# Nanobody variants against an archaeal PRC-barrel domain-containing protein

Target, an archaeal PRC-barrel domain-containing protein (possibly a single domain of it): MRAELTSLFGLNIYTNNGVYVGKLQDLVIDVEEQKVTGLAVSDINRELFDISSRGIIIPYRWVITAADIIIIRDVIQRYKKRKED

Starting nanobody, numbered sequentially along the chain: EVQLVESGGGLVQPGGSLTLSCAASGFTVSDYFNAWYRQAPGKKRELVAGIERSGSIFYMDSVKGRFTISRDNAKNSVYLQMNSLRAEDTAVYYCAALSGSGSPPFDYWGQGTLVTVSS

A model of the two together, with the target as the first chain:
């Protein structure tokens, strides 16, 4: 299957708990290994994710499915912990 | 009016089988990512299985080989066949339709159907 990077922009991201995370803005790649390593996420749902940054980088290994929607493992607790610190 | 209505829950013995149904009205179910979630008492809601708009299917490891998700577009419905049920599968099961695009996201959830697995 062929995919263009621009076709991935704007896909909604949810946790495996059904909690909205944000939208895919960009991909992080490792040029040496020629593989995707992360998701750059914008429009973070700040009502559910208490973080100070405008966006987050999600490791690709947390992705459960990434086709016409993106589902990731639950990372909310980790980002809430950072804000409290 | 947009609705998702789950049915088919009940009491079943360990090792038994049960089929959950999710009927959608007011929208076309196949335009969304369709998923079953469950919530056991005192726990967070968790994903069980999903079927993408393309028809691609995935399962969480805890249910692989025991549960089968399917979608019948003519009936505008999603199903979850549950086999080899265990006590840990006891939960309220929710059907969901999640948008793959848009901001803010648009999603629909049913009210849930209770599945109890007890000896």
């Amino acid at each position: 299957m062929r995919a263009e990077l621009t076709s991935l922009f704007g896909l909604n991201i949810y946790t495996n708990n059904g909690v909205y995370v944000g939208k895919l803005q960009d991909l992080v790649i490792d040029v040496e290994e020629q593989k995707v390593t992360g998701l750059a996420v914008s429009d973070i749902n700040r009502e559910l994710f208490d973080i100070s940054s405008r966006g987050i980088i999600i490791p690709y290994r947390w992705v459960i499915t990434a086709a016409d929607i993106i589902i990731i493992r639950d990372v909310i607790q980790r980002y809430k912990k950072r804000k409290e610190d | 009016e947009v609705q998702l209505v789950e049915s088919g829950g009940g009491l079943v013995q360990p090792g038994g089988s049960l089929t959950l149904s999710c009927a959608a009205s007011g929208f076309t179910v196949s335009d969304y990512f369709n998923a079953w979630y469950r919530q056991a008492p005192g726990k967070k809601r968790e994903l069980v299985a999903g079927i993408e708009r393309s028809g691609s299917i995935f399962y969480m490891d805890s249910v692989k080989g025991r549960f089968t998700i399917s979608r019948d577009n003519a009936k505008n419905s999603v199903y979850l066949q549950m086999n080899s049920l265990r006590a840990e599968d006891t939960a309220v099961y929710y059907c969901a339709a999640l948008s793959g695009s848009g901001s803010p996201p648009f999603d629909y959830w049913g009210q849930g159907t209770l599945v109890t697995v007890s000896s």

Every structure and binding outcome here is a computed prediction, with no experimental measurement behind it.

## p.Arg53His

The predicted change in binding for p.Arg53His is essentially none. Arg53, in the nanobody's CDR2, forms a salt bridge with Asp68 in a target loop. Histidine gives that up, but still rests against Asp68 and keeps the backbone hydrogen bond to it. The binder's Glu52 and Ser54 pick up hydrogen bonds to the same aspartate, which may compensate. The starting nanobody remains the parent sequence, the best design so far and the basis of the next mutant.

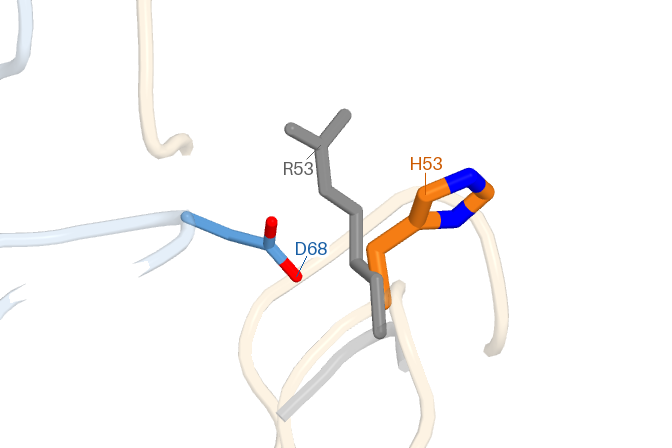
p.Arg53His beside target Asp68, with the old side chain in gray, the new one in orange and the target in blue. Only one of the repeated predictions is pictured each time, with dashes for its possible hydrogen bonds; a bond that most other predictions lack is treated as absent in the text.

## p.Arg53Tyr

With p.Arg53Tyr, this binder is predicted to grip the target about as well as before. Tyrosine behaves like histidine: the salt bridge goes, while the backbone bond and close contact with target Asp68 survive. A positive charge at position 53 therefore looks dispensable. The parent sequence keeps its arginine.

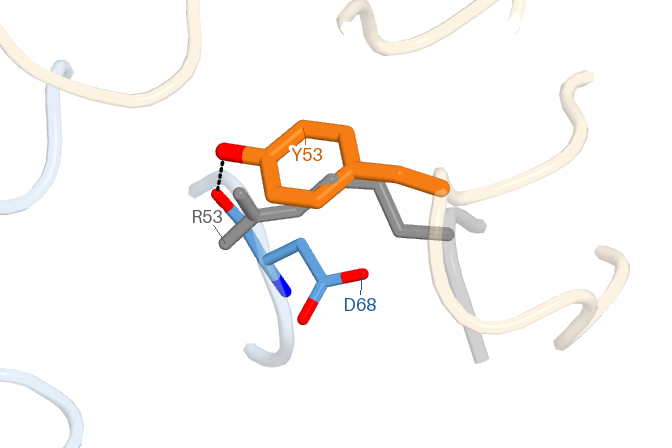
p.Arg53Tyr next to target Asp68.

## p.Arg53Lys + p.Pro105Met

What p.Arg53Lys + p.Pro105Met does to predicted binding is leave it roughly as is. Lysine is positive, yet does not reproduce the salt bridge to target Asp68. In CDR3, methionine loses the contact that Pro105 makes with target Tyr20, but the binder's Pro104 takes over against that ring, possibly cushioning the loss. Neither mutation is carried forward.

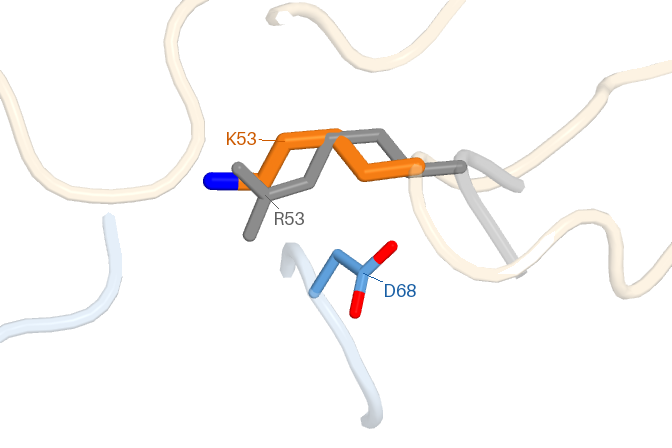
p.Arg53Lys with target Asp68.

## p.Ser99Asp

In the p.Ser99Asp variant, predicted recognition of the target is greatly improved over the parent sequence. Ser99, in CDR3, hydrogen bonds to target Asn12 through both backbone and side chain. Aspartate drops the side-chain bond, but backbone bonding now extends to Tyr14 on the same target strand. The binder's Ser101 and Gly102 also gain backbone bonds to target Lys23, and its Pro105 settles against Asn12.

The benefit seems to come from how the loop sits, since the new carboxylate forms no salt bridge with the target. This mutant becomes the parent sequence.

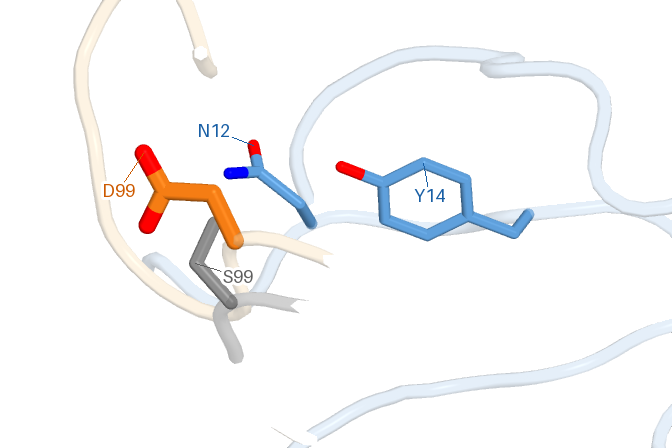
p.Ser99Asp alongside target Asn12 and Tyr14.

## p.Glu52Asn

For p.Glu52Asn, the computed change in binding is negligible. Glu52 in CDR2 lies against target Asp68, placing like charges close together. Asparagine keeps the contact without the charge, while the binder's Phe33 loses touch with target Ile71. Either the repulsion costs little or that loss offsets the relief. Glu52 stays.

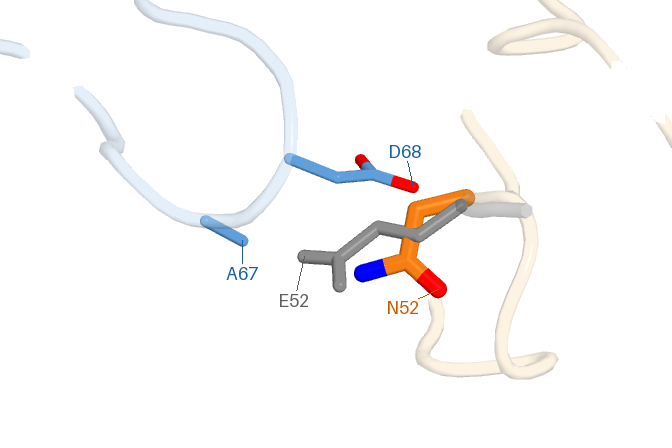
p.Glu52Asn near target Ala67 and Asp68.

## p.Phe33Leu + p.Gly102His

With p.Phe33Leu + p.Gly102His, the modelled nanobody grips the target less well. Phe33 in CDR1 covers the hydrophobic target residues Ile69 and Ile71, whereas the smaller leucine meets Asp68 and Ile69 and misses Ile71. His102 keeps glycine's backbone bond to target Asn12 but loses the one to Lys23, and its CDR3 neighbours release that lysine too. Either mutation could be responsible, and both are dropped.

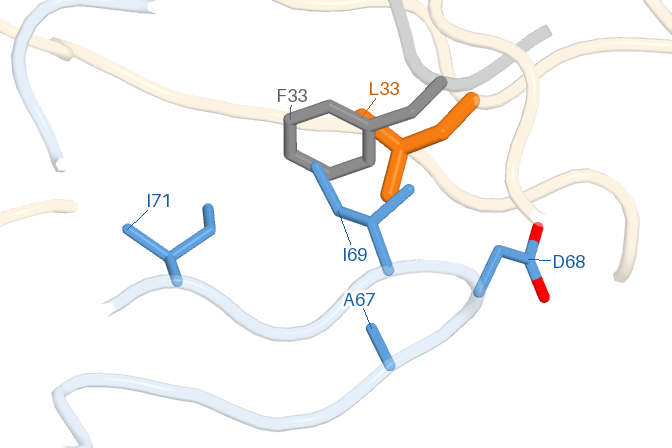
p.Phe33Leu among target Ala67, Asp68, Ile69 and Ile71.

## p.Glu52Ala + p.Asp99Ser

Together, p.Glu52Ala + p.Asp99Ser leave predicted binding about where it is. Alanine removes the negative charge beside target Asp68 and only grazes that loop. The restored Ser99 keeps backbone bonds to target Asn12 and Tyr14, so this arrangement does not require aspartate. CDR3 lets go of target Lys23, but its Ser101 and Ser103 find target Asn12 and Asp43, apparently an even trade. The parent sequence is unchanged.

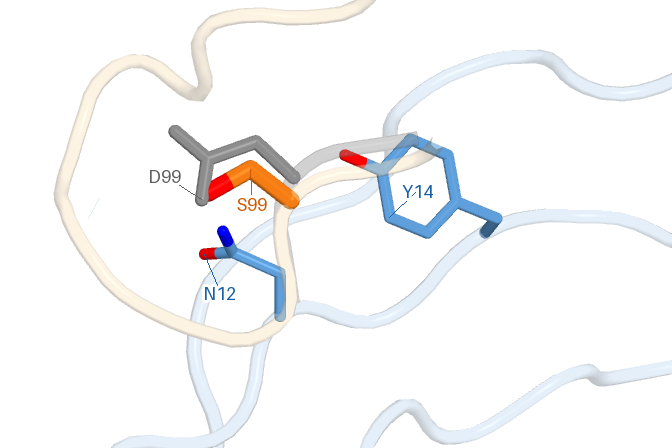
p.Asp99Ser with target Asn12 and Tyr14.

## p.Asp99Phe + p.Gly102Asp

In the p.Asp99Phe + p.Gly102Asp variant, predicted recognition is far poorer than in the parent sequence. Both original residues make backbone bonds to target Asn12, with Asp99 also reaching Tyr14 and Gly102 reaching Lys23. The mutant cannot be placed reliably on the target, so its contacts are unknown. A bulky ring at 99, a charge in place of flexible glycine, or both may disturb the loop. Neither is kept.

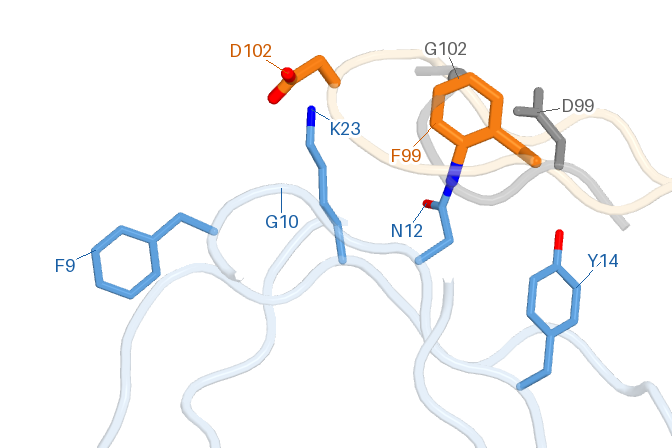
p.Asp99Phe + p.Gly102Asp, drawn with target Phe9, Gly10, Asn12, Tyr14 and Lys23.

## p.Phe33Met

The predicted change in binding for p.Phe33Met is a decrease. Like leucine, methionine touches target Asp68 and Ile69 but gives up phenylalanine's contact with Ile71. Here the mutation stands alone, which suggests that hydrophobicity is not enough: the broad, flat ring probably spans the isoleucines better than a flexible chain can. Phe33 is retained.

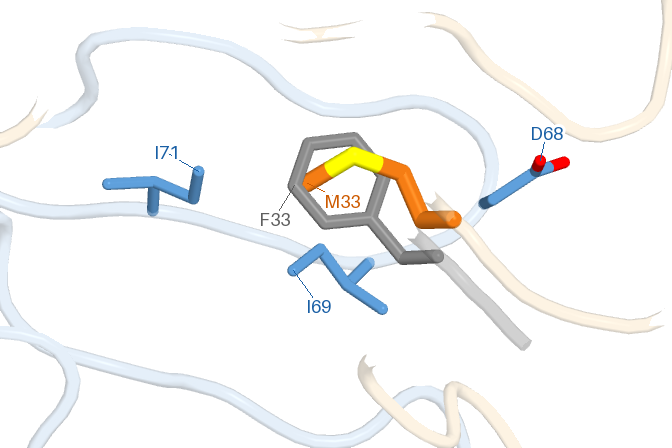
p.Phe33Met beside target Asp68, Ile69 and Ile71.

## p.Glu52Ala + p.Asp99Ser + p.Ser101Thr

With p.Glu52Ala + p.Asp99Ser + p.Ser101Thr, the binder's expected grip is about the same. Ala52 again draws back from target Asp68, and Ser99 adds side-chain hydrogen bonds to target Asn12 and Tyr14. Thr101 moves its backbone bond from target Lys23 to Asn12, while Ser103 swaps Lys23 for target Asp43. Gains and losses appear to balance, and the parent sequence stands.

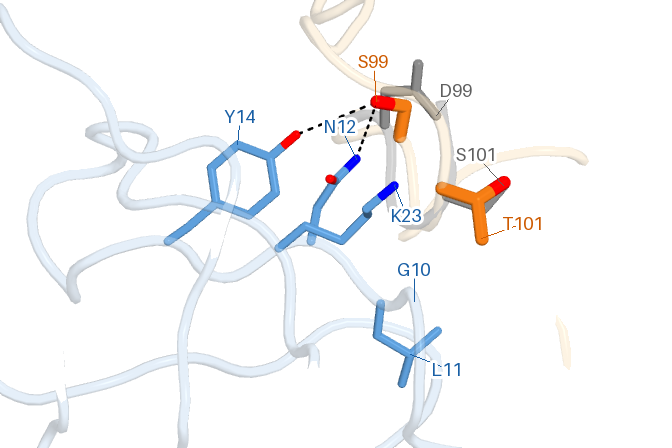
p.Asp99Ser + p.Ser101Thr with target Gly10, Leu11, Asn12, Tyr14 and Lys23.

## p.Asp107Phe

What p.Asp107Phe does to predicted binding is weaken it sharply. Asp107, late in CDR3, sits against target Tyr14 and hydrogen bonds to it. The phenylalanine side chain cannot make that bond, and it merely brushes target Tyr14 and Tyr20. Despite the aromatic surroundings, this spot seems to call for a compact polar partner. The mutation is discarded.

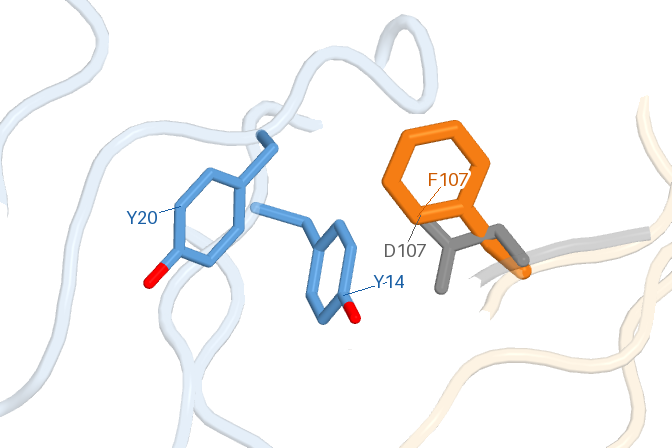
p.Asp107Phe near target Tyr14 and Tyr20.

## p.Ser101Thr + p.Asp107Asn

In the p.Ser101Thr + p.Asp107Asn variant, computed recognition is improved over the parent sequence. Thr101 preserves the backbone bond to target Lys23, and Asn107 preserves both the hydrogen bond and the snug fit with target Tyr14, now without a charge. The only added contact is between framework Met60 and target Ile64. That also appears in poorer mutants, so the contacts do not explain the gain. Both mutations enter the parent sequence, joining Asp99.

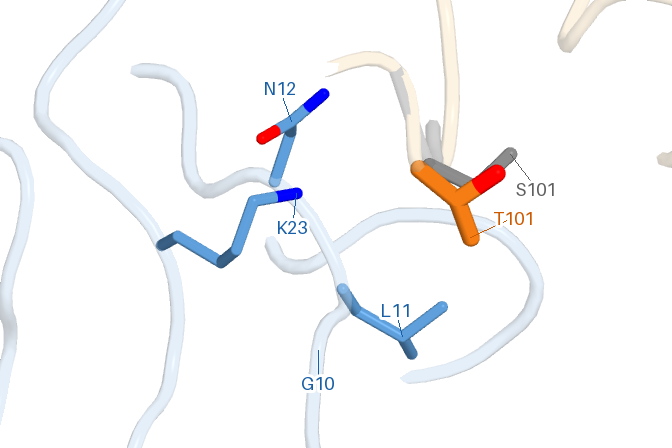
p.Ser101Thr beside target Gly10, Leu11, Asn12 and Lys23.

## p.Glu52Thr + p.Asp99Ser

For p.Glu52Thr + p.Asp99Ser, predicted binding decreases. Threonine removes the like charge but stays against target Asp68. Ser99 adds side-chain bonds to target Asn12 and Tyr14, while the binder's Thr101 and Gly102 release target Lys23. A similar CDR3 shift is tolerated in the mutants with Ala52, so the branched threonine may fit less comfortably, though its effect is not isolated. The pair is not carried forward.

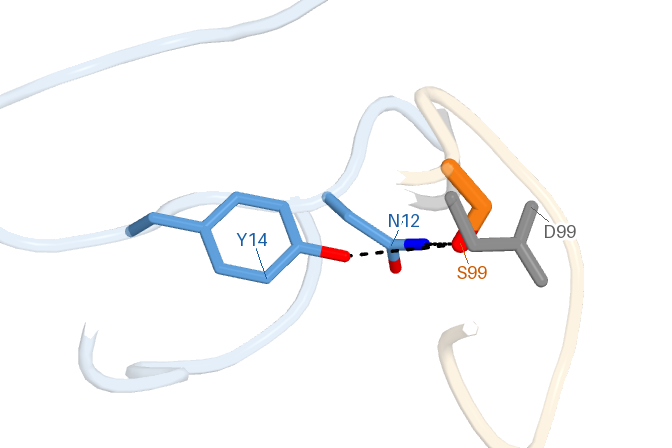
p.Asp99Ser facing target Asn12 and Tyr14.

## p.Glu52Ala + p.Asp99Ser + p.Gly100Thr

With p.Glu52Ala + p.Asp99Ser + p.Gly100Thr, this binder is predicted to grip the target better. Thr100 retains glycine's backbone-to-backbone bond with target Asn12, and its side chain now reaches target Asp68 and Ile69. Ala52 takes away the acid next to Asp68, and Ser99 bonds to target Asn12 and Tyr14 through backbone and side chain alike. Further along, CDR3 leaves target Lys23, with Thr101 turning to Asn12 and Ser103 leaning on target Asp43.

The Ala52 and Ser99 pair is neutral in an earlier parent sequence, making the extra packing from Thr100 a plausible contributor, but no mutant tests it alone. All three mutations join the parent sequence.

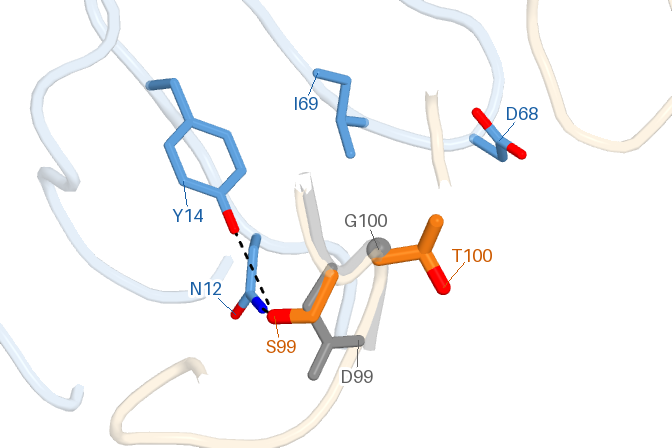
p.Gly100Thr + p.Asp99Ser with target Asn12, Tyr14, Asp68 and Ile69.

## p.Leu98Gln

What p.Leu98Gln does to modelled binding is leave it much as it is. Glutamine lies against target Tyr14 as leucine does, so this CDR3 position apparently accepts a polar chain of similar size. The binder's Asn107 trades its hydrogen bond with Tyr14 for one with the backbone of target Gly18. Leu98 stays in the parent sequence.

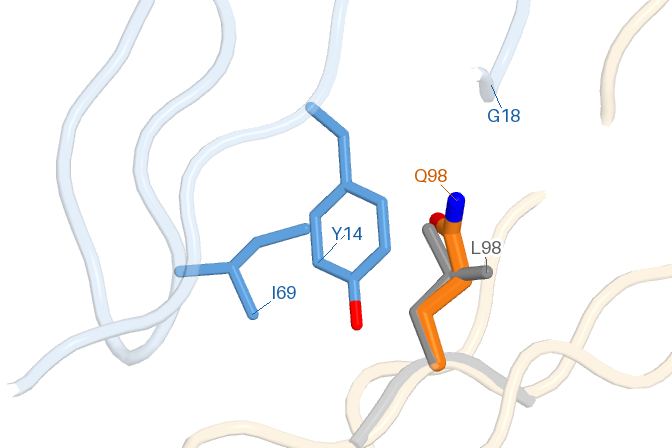
p.Leu98Gln among target Tyr14, Gly18 and Ile69.

## p.Ala52Leu + p.Ser56Gly + p.Phe58Leu

In the p.Ala52Leu + p.Ser56Gly + p.Phe58Leu variant, predicted recognition is poorer than in the parent sequence. Phe58 in CDR2 lies across Ile64 and Thr65 on a target strand. Leucine reaches only Thr65, and framework Leu47 also loses target Ile71. Leu52 presses on target Ala67 and Asp68, which alanine only skims, while position 56 has no lasting contact before or after. Thinner hydrophobic cover, crowding at 52 or a looser loop could each contribute. None of these mutations is kept.

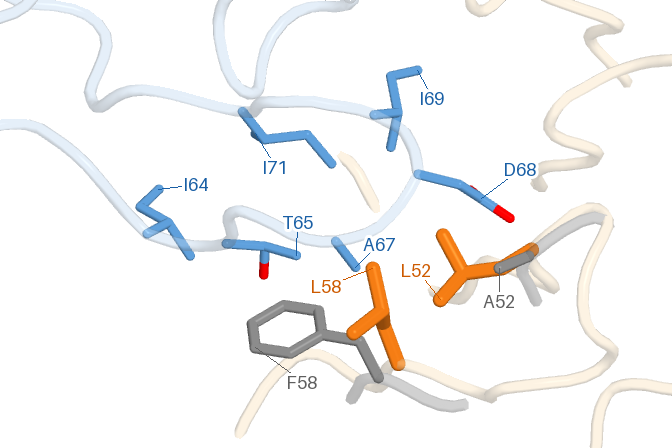
p.Phe58Leu + p.Ala52Leu with target Ile64, Thr65, Ala67, Asp68, Ile69 and Ile71.

## p.Ala52Lys + p.Ser56Gly + p.Ile57Thr

The computed change in binding for p.Ala52Lys + p.Ser56Gly + p.Ile57Thr is a decrease. Lysine makes fuller contact with target Ala67 and Asp68 than alanine does, yet forms no salt bridge. Binder positions 56 and 57 have no stable target contact in either version. This mutant shares both a larger residue 52 and Gly56 with the previous one, so bulk and added flexibility cannot be told apart as causes. The parent sequence is unchanged.

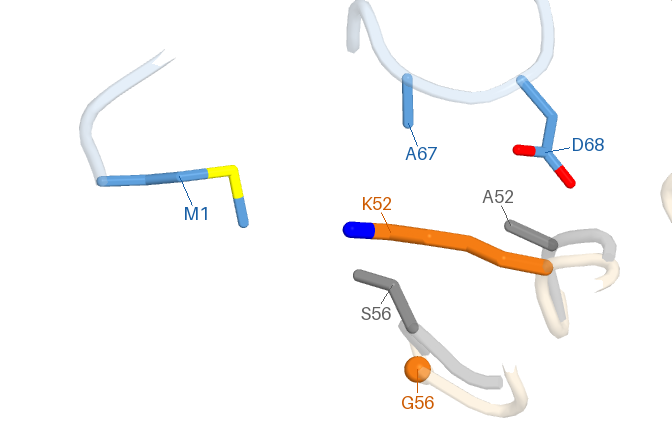
p.Ala52Lys + p.Ser56Gly, shown with target Met1, Ala67 and Asp68.

## p.Gly102Tyr

With p.Gly102Tyr, the predicted grip on the target is about the same. Tyrosine keeps the backbone bond to target Asn12, while the binder's Thr101 switches from Asn12 to target Lys23. Position 102 interacts through its main chain, which may be why a large ring is tolerated here. Glycine is retained.

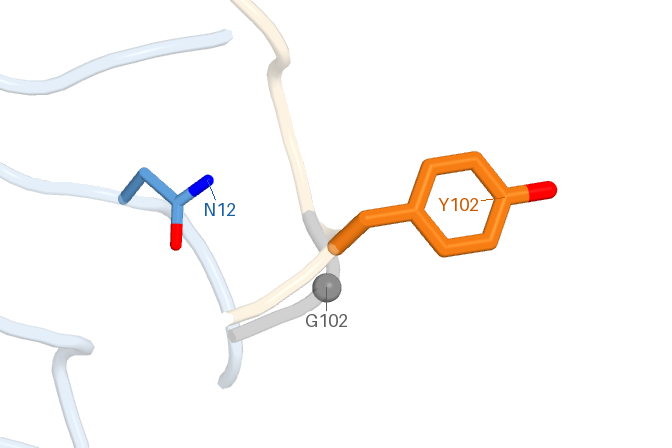
p.Gly102Tyr next to target Asn12.

## p.Gly102Glu + p.Asn107Asp

The pair p.Gly102Glu + p.Asn107Asp leaves expected binding essentially as is. Glu102 holds the same backbone bond to target Asn12, and the binder's Thr101 again turns to target Lys23. Asp107 touches and hydrogen bonds to target Tyr14 just as asparagine does, suggesting that size and polarity matter more there than charge. Neither mutation is adopted.

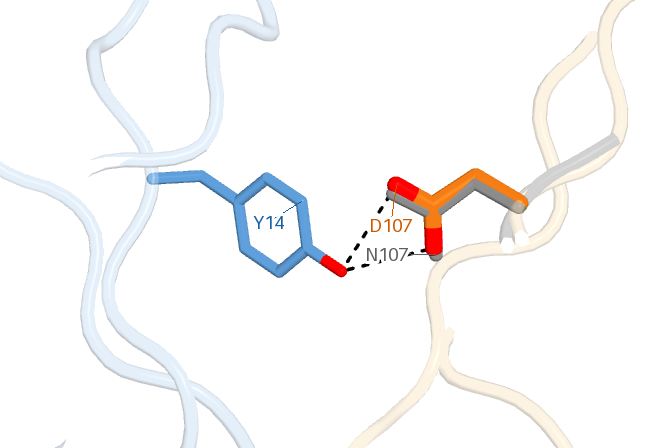
p.Asn107Asp beside target Tyr14.

## p.Glu52Ala + p.Gly100Thr + p.Ser101Thr + p.Asp107Asn

The best design overall carries these four mutations, with position 99 back at its starting serine. It is predicted to bind far better than the starting nanobody, and its interface is modelled with moderate confidence.

Its sequence: EVQLVESGGGLVQPGGSLTLSCAASGFTVSDYFNAWYRQAPGKKRELVAGIARSGSIFYMDSVKGRFTISRDNAKNSVYLQMNSLRAEDTAVYYCAALSTTGSPPFNYWGQGTLVTVSS

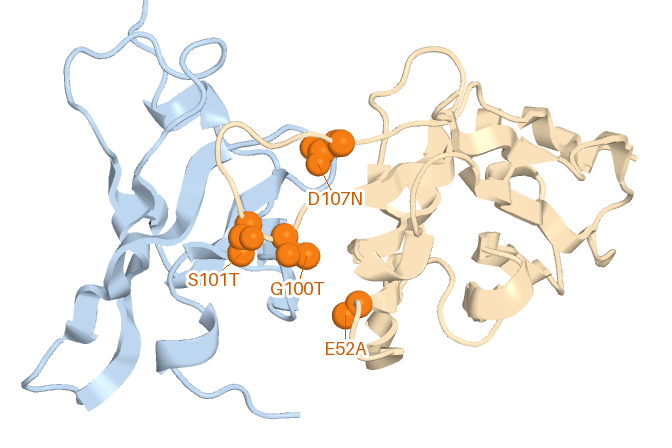
The whole final complex, with the target in pale blue, the nanobody in pale orange and side chains that differ from the start as orange spheres.

## What this target wants from a binder

The predictions favor a CDR3 whose backbone, from positions 99 to 102, hydrogen bonds to the target strand carrying Asn12 and Tyr14. Small polar residues suit it: aspartate at 99, or serine when paired with Ala52, and in the best combination threonine at 100 and 101. Position 107 does well with asparagine or aspartate against target Tyr14.

Hydrophobic cover comes from Phe33 over target Ile69 and Ile71 and, on less direct evidence, Phe58 over target Ile64 and Thr65. The nanobody's framework also contributes, although no mutant tests it: Tyr37, Arg45, Leu47 and Trp109 meet the target loop from Asn16 to Gly18, and Lys44 forms a salt bridge with target Asp74. Binder positions 53, 98 and 102 are more forgiving, at least in some backgrounds.

The predictions argue against replacing the ring at 33 with an aliphatic chain, putting phenylalanine at 107, or combining Phe99 with Asp102. They also counsel caution with threonine, leucine or lysine at 52, each seen only alongside other mutations in variants with weaker predicted binding. Overall, they favor backbone hydrogen bonds and well-fitted side chains more clearly than charge pairing with target Asp68.